The starting design was a 112-residue nanobody directed at an ATP-binding protein from the PVC group of bacteria. The target sequence may represent a single domain of that protein.

Target: MSTEPSKVFEKRFQNRLAELGHATEEAMHFIEENGIRGQAVYAVNLAIEEMATNILKYGYDDDAAHEIFLRMELYVGHLVVVLEDDGHEFNPLDAPAPNVSLSAEKRELGGLGICLVRKFAEQMRYERLNGRNRLTITIRC

Starting nanobody: EVQLVESGGGLVQAGGSLRLSCVASGITLGGGFNAWYRQPPGNERDWVATINSLGSMYADSVKGRFTVSRDNAKNTLYLQMNSLEPEDTATYYCWDDSSEIWGQGTLVTVSS

The predicted pose of the binder on its target:
């Protein structure tokens, strides 16, 4: 059975915005080279950008370099995106629904971005193991 | 002052078209994704469309009828709405993810 991915992308990068940008570009190149098109491309990009940005903004209290791991596994009909970090425990699936009332004020971490990713994902799973957050997002393609 | 101001809403007959605009001031659009949401009377605010540097995405209910676009030189987000249906009646809000702010909304009413 198709229990193994046909292609795998992996990238480790530091918790800095420029490095996230480079990692994202490489990931999107992998997606395009493997023939993934349409709304799935934008869904993958949104998932990486929103979830990794939350790690950068809120995962750490210090100025030290921390490593984020991005992995993408391509299967027939879907793509699995995995993000791992060693930051503060945060399960985006437990985040409260964003306050959608009229307001110019900032909202809680990851509310709308997470909601959008959840709308596009076939599945999302969160694990906290051995001091690491692991978020797994399945996107139909 | 940091704000997003929607405009272009109004009353339109089913099958008609409207173009909504969202002008940003005090912030620059395009640093992340921008989105349109809508809130039908008595209901929760629902996602409509999202745009970033790679392209756009749409809710199934509006796909093929609505087009989101962004003019960075004018600092403006647009929503072209064609083939409007009574179910499209809502207050439409724009969102800037980088600054995490909403606009004040513009009302669209689609009559039979």
């Amino acid at each position: 059975m198709s229990t193994e991915p046909s292609k795998v992308f992996e990238k480790r990068f530091q918790n800095r915005l420029a490095e996230l940008g480079h990692a994202t570009e490489e990931a999107m190149h992998f997606i395009e080279e493997n023939g993934i098109r349409g709304q799935a491309v934008y869904a993958v990009n949104l998932a990486i950008e929103e979830m990794a940005t939350n790690i950068l903004k809120y995962g750490y209290d210090d100025d030290a370099a921390h490593e984020i791991f991005l992995r993408m596994e391509l299967y027939v009909g879907h793509l699995v995106v995995v993000l791992e970090d060693d930051g503060h425990e945060f399960n985006p699936l437990d985040a409260p629904a964003p306050n959608v009332s009229l307001s110019a004020e900032k909202r809680e971490l990851g509310g709308l971005g997470i909601c959008l990713v959840r709308k596009f994902a076939e599945q999302m799973r969160y694990e906290r193991l051995n001091g690491r957050n692991r978020l797994t997002i399945t996107i139909r393609c | 002052e940091v704000q997003l101001v929607e405009s272009g809403g109004g009353l339109v007959q089913a099958g008609g078209s409207l173009r909504l605009s969202c002008v940003a001031s005090g912030i620059t659009l395009g640093g992340g994704f921008n989105a349109w949401y809508r809130q039908p009377p008595g209901n929760e605010r629902d996602w409509v469309a999202t745009i970033n540097s790679l392209g756009s995405m749409y809710a199934d209910s509006v796909k093929g009828r609505f087009t989101v676009s962004r003019d960075n030189a004018k600092n403006t987000l647009y929503l072209q709405m064609n083939s409007l249906e009574p179910e499209d009646t809502a207050t439409y809000y724009c969102w800037d993810d980088s600054s995490e702010i909403w606009g004040q909304g513009t009302l669209v009413t689609v009559s039979s």

Every structure and binding outcome here was computed, and none was measured. Residues are numbered sequentially along each chain, not by an antibody scheme.

The nanobody sat mainly against the target's helices. Its CDR1 residue Phe33 packed on target Leu46, Glu50 and Leu116. In CDR2, Asn52 hydrogen-bonded to target Asn45, Leu54 lay on target Met28 and Asn45, and Met57 met target Gln39, Tyr42 and Phe120. In CDR3, Trp95 rested on target Leu112, while Asp97 sat near the like charge of target Glu50. Framework residues Tyr37, Arg45, Trp47, Trp102 and Gln104 extended the interface from the target's Leu112–Phe120 stretch to its loop residues Val100 and Leu102.

## Candidate 1: positions 33 and 97

Swapping phenylalanine 33 to tyrosine and aspartate 97 to histidine was predicted to be deleterious. The candidate had no reliable pose. Tyrosine may have brought a hydroxyl too near target Leu46 and Leu116, but neither swap was tested alone.

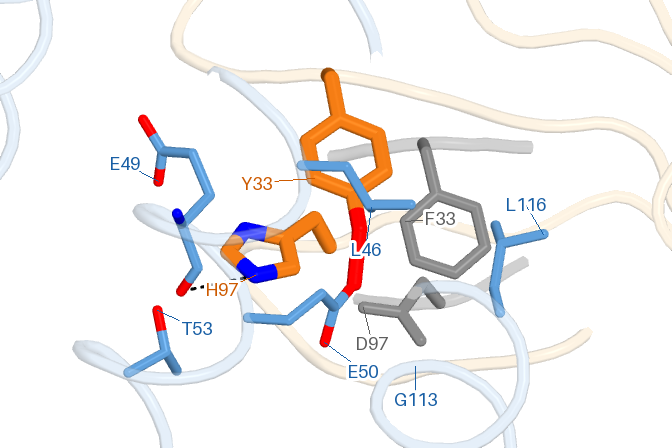
Phenylalanine 33 to tyrosine and aspartate 97 to histidine near target Leu46, Glu50 and Leu116, with old side chains gray, new ones orange and target residues blue. In every panel, a dashed line is a polar contact in that particular model; the text goes by what most predictions agree on, which may be fewer bonds.

## Candidate 2: positions 97 and 100

With aspartate 97 to arginine and glutamate 100 to glutamine, the candidate scored below the starting design. Arginine might have complemented target Glu50, yet no dependable pose emerged. Glu100 had grazed target Lys57, Lys106 and Arg107, so removing both acids may have cost attraction to these basic residues.

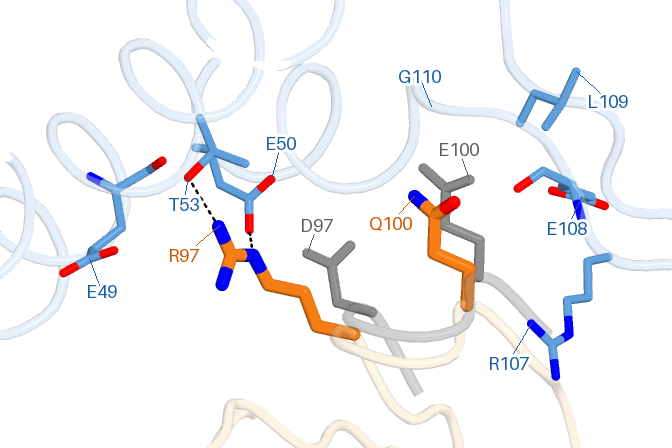
Aspartate 97 to arginine and glutamate 100 to glutamine, with target Glu49, Glu50 and Arg107.

## Candidate 3: position 56

Serine 56 to arginine was predicted to destabilize the complex. The serine had only brushed target Tyr42, and the variant could not be placed with confidence. A long, charged side chain may fit poorly here.

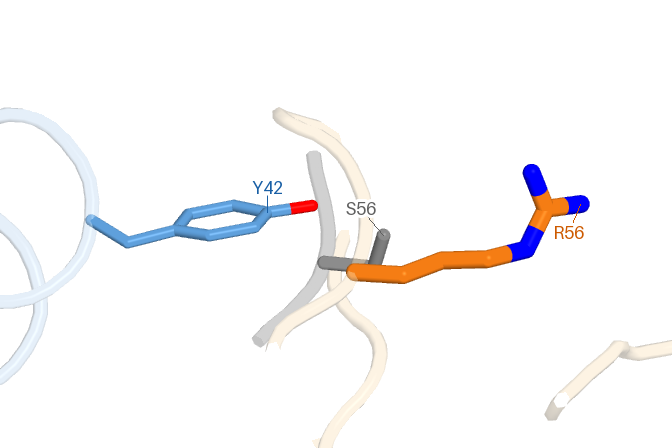
Serine 56 to arginine beside target Tyr42.

## Candidate 4: position 52

Asparagine 52 to valine scored above the starting design and became the best design so far. Valine gave up the hydrogen bond to target Asn45 but packed on target Tyr42 and Leu46, a greasy surface that probably suited it better than an amide. Binder Ser53 took over the bond to Asn45, and binder Ile101 gained contact with target Lys106.

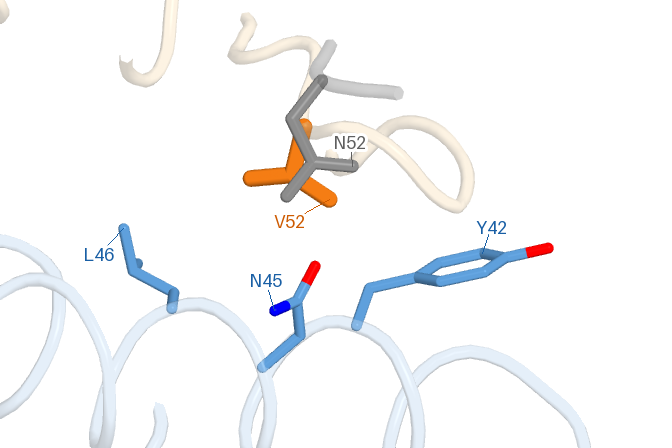
Asparagine 52 to valine among target Tyr42, Asn45 and Leu46.

## Candidate 5: positions 33 and 100

Combining phenylalanine 33 to leucine with glutamate 100 to arginine was predicted to be strongly deleterious. Phe33 had covered target Leu46, Gly113 and Leu116, and Glu100 had lain against target Leu109. The new pose was uncertain, and either the lost ring or the reversed charge could have been responsible.

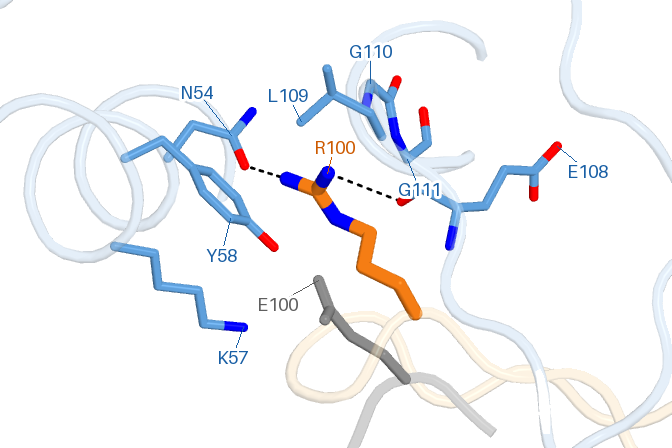
Glutamate 100 to arginine near target Lys57, Tyr58 and Leu109.

## Candidate 6: position 57

Methionine 57 to aspartate was predicted to stabilize the complex greatly and was carried forward with Val52. Methionine had packed on target Gln39, Tyr42, Leu46 and Phe120. Aspartate kept the Tyr42 contact, hydrogen-bonded to Gln39 and formed a salt bridge with target Lys119. Pairing with these polar groups apparently outweighed the lost packing, which included that of binder Trp47 on Lys119 and Phe120. Nearby, binder Thr50 settled on Tyr42, and binder Ser53 now bonded to target Asn45 through the backbone.

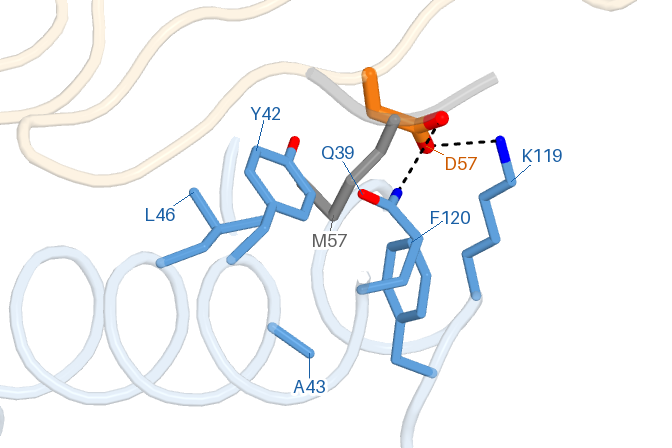
Methionine 57 to aspartate, with target Gln39, Tyr42, Lys119 and Phe120.

## Candidate 7: position 53

The swap of serine 53 to asparagine scored below the best design so far. The backbone hydrogen bond to target Asn45 gave way to a glancing contact, perhaps because the larger side chain shifted the loop. Binder Trp47 regained target Lys119, evidently without compensating.

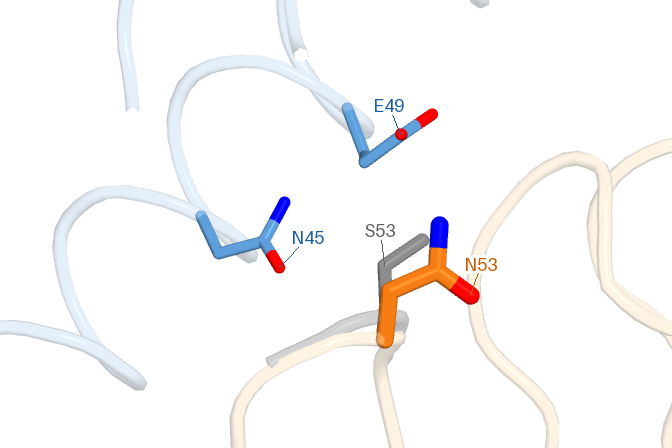
Serine 53 to asparagine near target Asn45 and Glu49.

## Candidate 8: positions 98 and 100

Serine 98 to aspartate, together with glutamate 100 to arginine, was predicted to destabilize the complex severely. No credible pose was found. Ser98 had scarcely reached target Lys57, but Glu100 had by now formed a salt bridge with it, a hydrogen bond to target Tyr58 and a contact with target Arg107. Arginine would be expected to repel these basic neighbors, although Asp98 may also have contributed.

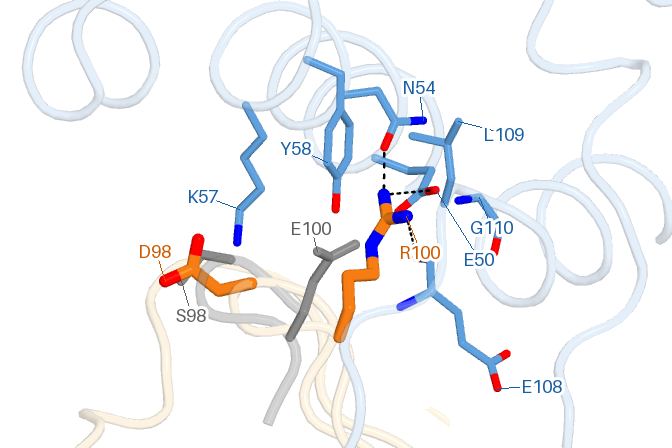
Glutamate 100 to arginine and serine 98 to aspartate, with target Glu50, Lys57 and Tyr58.

## Candidate 9: position 98

Serine 98 to asparagine was predicted to be neutral and was not kept. Asparagine only skimmed target Thr53 and Lys57, so one marginal polar residue had replaced another. Binder Trp102 also picked up target Val100, to no evident benefit.

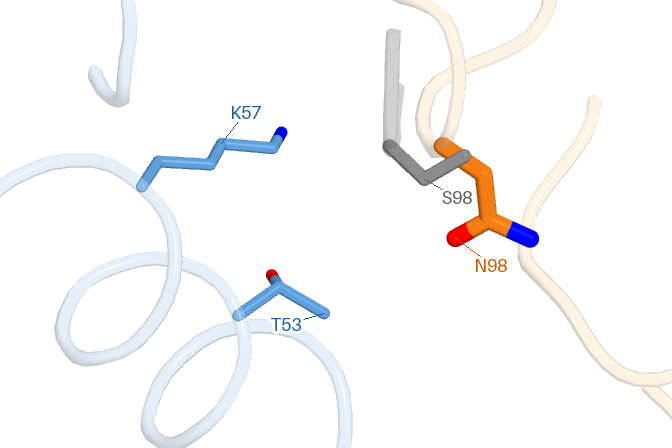
Serine 98 to asparagine beside target Thr53 and Lys57.

## Candidate 10: position 33

On its own, phenylalanine 33 to valine scored far below the best design so far. Valine still reached target Leu46 but not Gly113 or Leu116. Binder Tyr37 also lost target Leu112, and binder Leu54 lost target Val41. The ring probably bridged this hydrophobic surface and helped seat the rest of the nanobody.

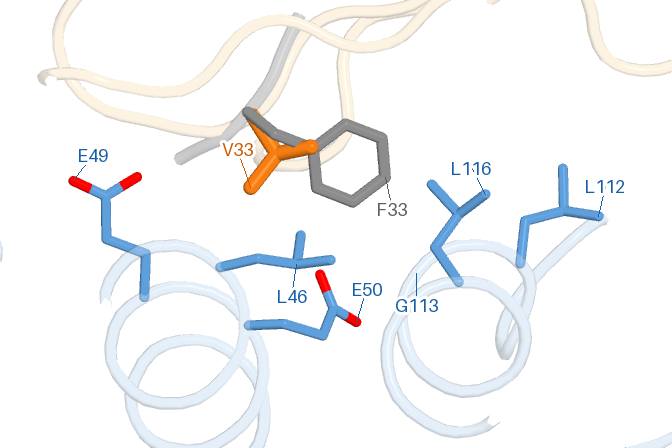
Phenylalanine 33 to valine, with target Leu46, Leu112, Gly113 and Leu116.

## Candidate 11: positions 54 and 95

Leucine 54 to tyrosine and tryptophan 95 to leucine were jointly predicted to be beneficial, and both were retained. Tyrosine preserved the packing on target Met28 and Val41 and the backbone hydrogen bond to target Asn45, and it also packed against Asn45. Leu95 made only faint contact with target Leu112, where tryptophan had packed. The contacts suggest that the gain came from the broader ring at 54, but the swaps were not separated.

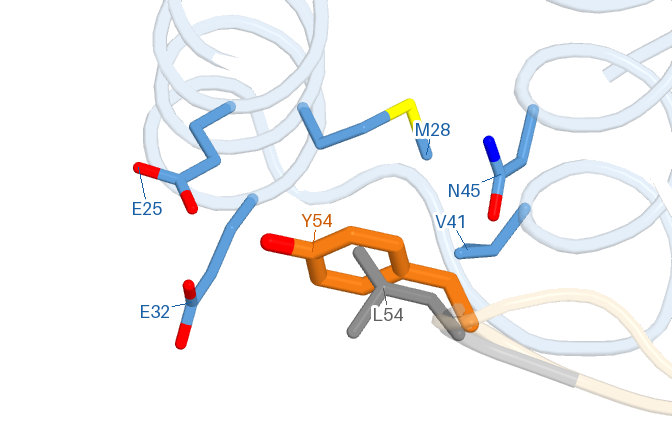
Leucine 54 to tyrosine among target Met28, Val41 and Asn45.

## Candidate 12: positions 55 and 97

The candidate carrying glycine 55 to arginine and aspartate 97 to asparagine scored far below the best design so far. Its placement was unreliable. Gly55 had lain at the edge of target Tyr42, where arginine may have crowded the loop. Asp97, though still near target Glu50, had formed a backbone hydrogen bond and a salt bridge with target Lys57, and a neutral amide could not keep that charge pairing. Either swap may have caused the drop.

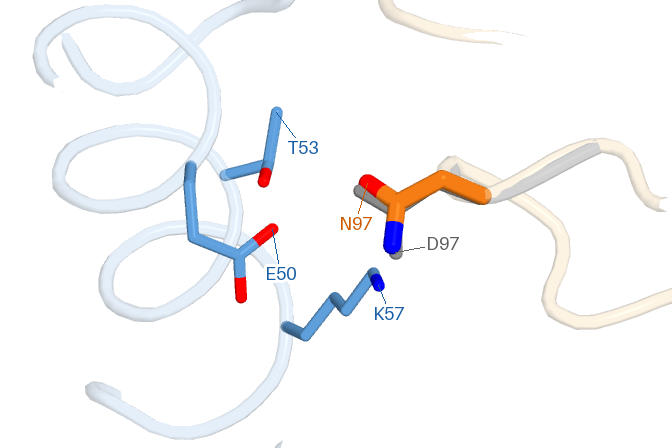
Aspartate 97 to asparagine, laid onto the earlier design's pose, near target Glu50, Thr53 and Lys57.

## Candidate 13: positions 56 and 57

Swapping serine 56 to glycine and aspartate 57 to threonine was predicted to be highly deleterious. The complex could not be modelled confidently. Both original residues had hydrogen-bonded to target Gln39, Ser56 through the backbone, and Asp57 had also packed on target Tyr42 and Phe120. Threonine lacked the charge to pair with target Lys119, and glycine may have loosened the loop as well.

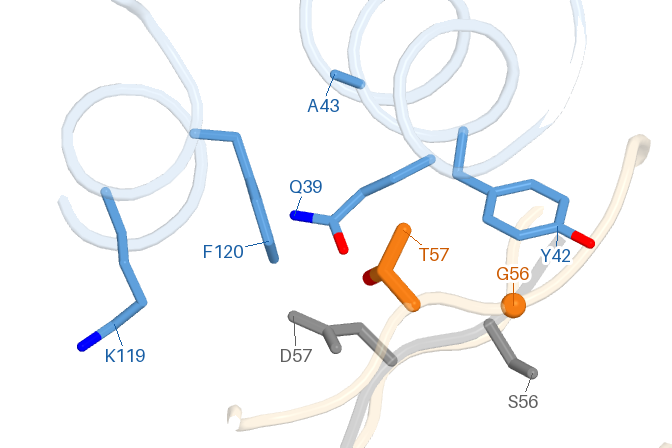
Aspartate 57 to threonine and serine 56 to glycine, with target Gln39, Tyr42 and Lys119.

## Candidate 14: position 58

Tyrosine 58 to glycine was predicted to destabilize the complex. The tyrosine had hardly met target Lys119, whereas glycine made a backbone hydrogen bond to it. Binder Arg45 also gained a bond to the backbone of target Val100, but binder Ser56 lost its bond to target Gln39. These contacts do not clearly explain the decline; the ring may have supported the nanobody's own structure.

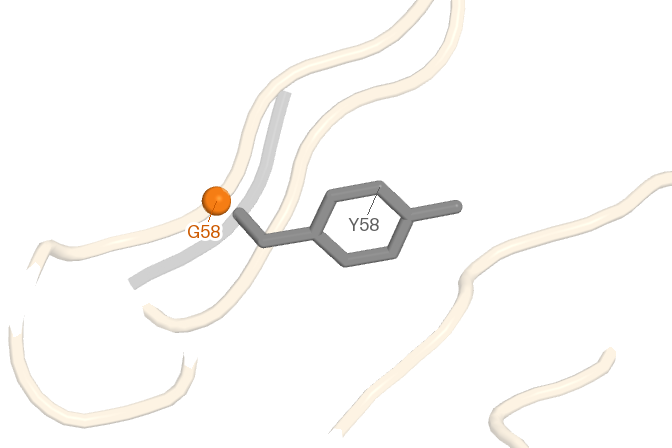
Tyrosine 58 to glycine, with no target residue close enough to be drawn.

## Candidate 15: positions 95 and 98

Leucine 95 to tryptophan, with serine 98 to leucine, scored above the best design so far and replaced it. The restored tryptophan packed on target Leu112 again. Leu98 lay on target Leu17 and Thr53, a surface that neither serine nor asparagine had covered. Binder Tyr54 lost target Val41, but the added hydrophobic burial from either or both swaps probably mattered more.

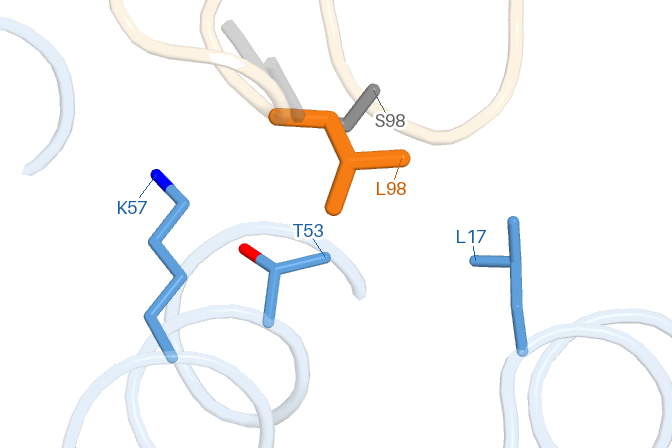
Serine 98 to leucine near target Leu17, Thr53 and Lys57.

## Candidate 16: position 32

Glycine 32 to arginine was predicted to be deleterious. Arginine turned a slight contact with target Glu49 into a salt bridge, while binder Thr50 lost its packing on target Leu116. The new charge pair may have been worth less than that packing or the backbone freedom of glycine.

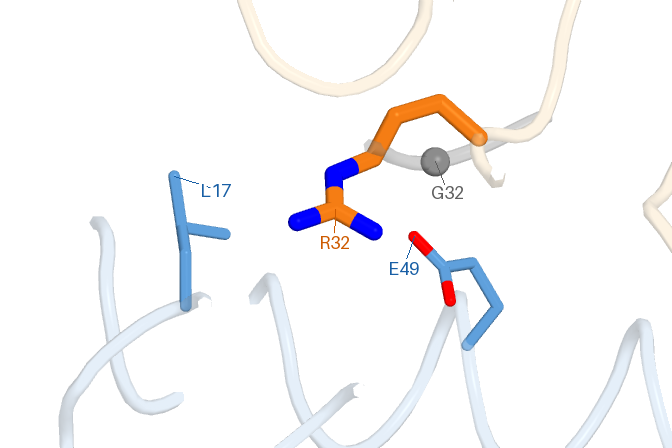
Glycine 32 to arginine, with target Leu17 and Glu49.

## The final design

Candidate 15 was the best overall, scoring far above the starting design with a confidently predicted interface. It carried asparagine 52 to valine, leucine 54 to tyrosine, methionine 57 to aspartate and serine 98 to leucine.

Final nanobody: EVQLVESGGGLVQAGGSLRLSCVASGITLGGGFNAWYRQPPGNERDWVATIVSYGSDYADSVKGRFTVSRDNAKNTLYLQMNSLEPEDTATYYCWDDLSEIWGQGTLVTVSS

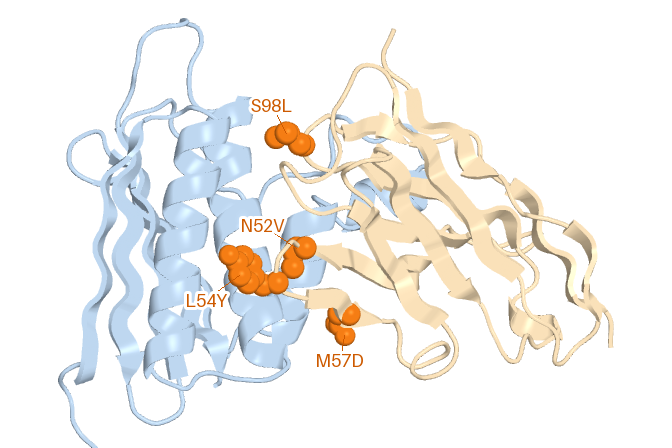
The whole final complex, with the target pale blue, the nanobody pale orange and side chains that differ from the start as orange spheres.

The predictions favored a hydrophobic center: binder Phe33 across target Leu46, Leu112, Gly113 and Leu116, Val52 on target Tyr42 and Leu46, and the binder's Tyr37, Trp95 and Trp102 around target Leu112. The better designs also placed an aromatic ring at 54 against target Met28 and a leucine at 98 against target Leu17, although each arrived with a second swap.

Around that center, the predictions favored acids facing the target's lysines, most clearly binder Asp57 at target Lys119 and Gln39, and probably binder Asp97 and Glu100 at target Lys57. They also favored keeping the binder's Ser53, Ser56 and Tyr58, which made backbone hydrogen bonds to the target. They disfavored shrinking Phe33, removing those acids and introducing arginine, which was accompanied by a predicted loss at every position tried.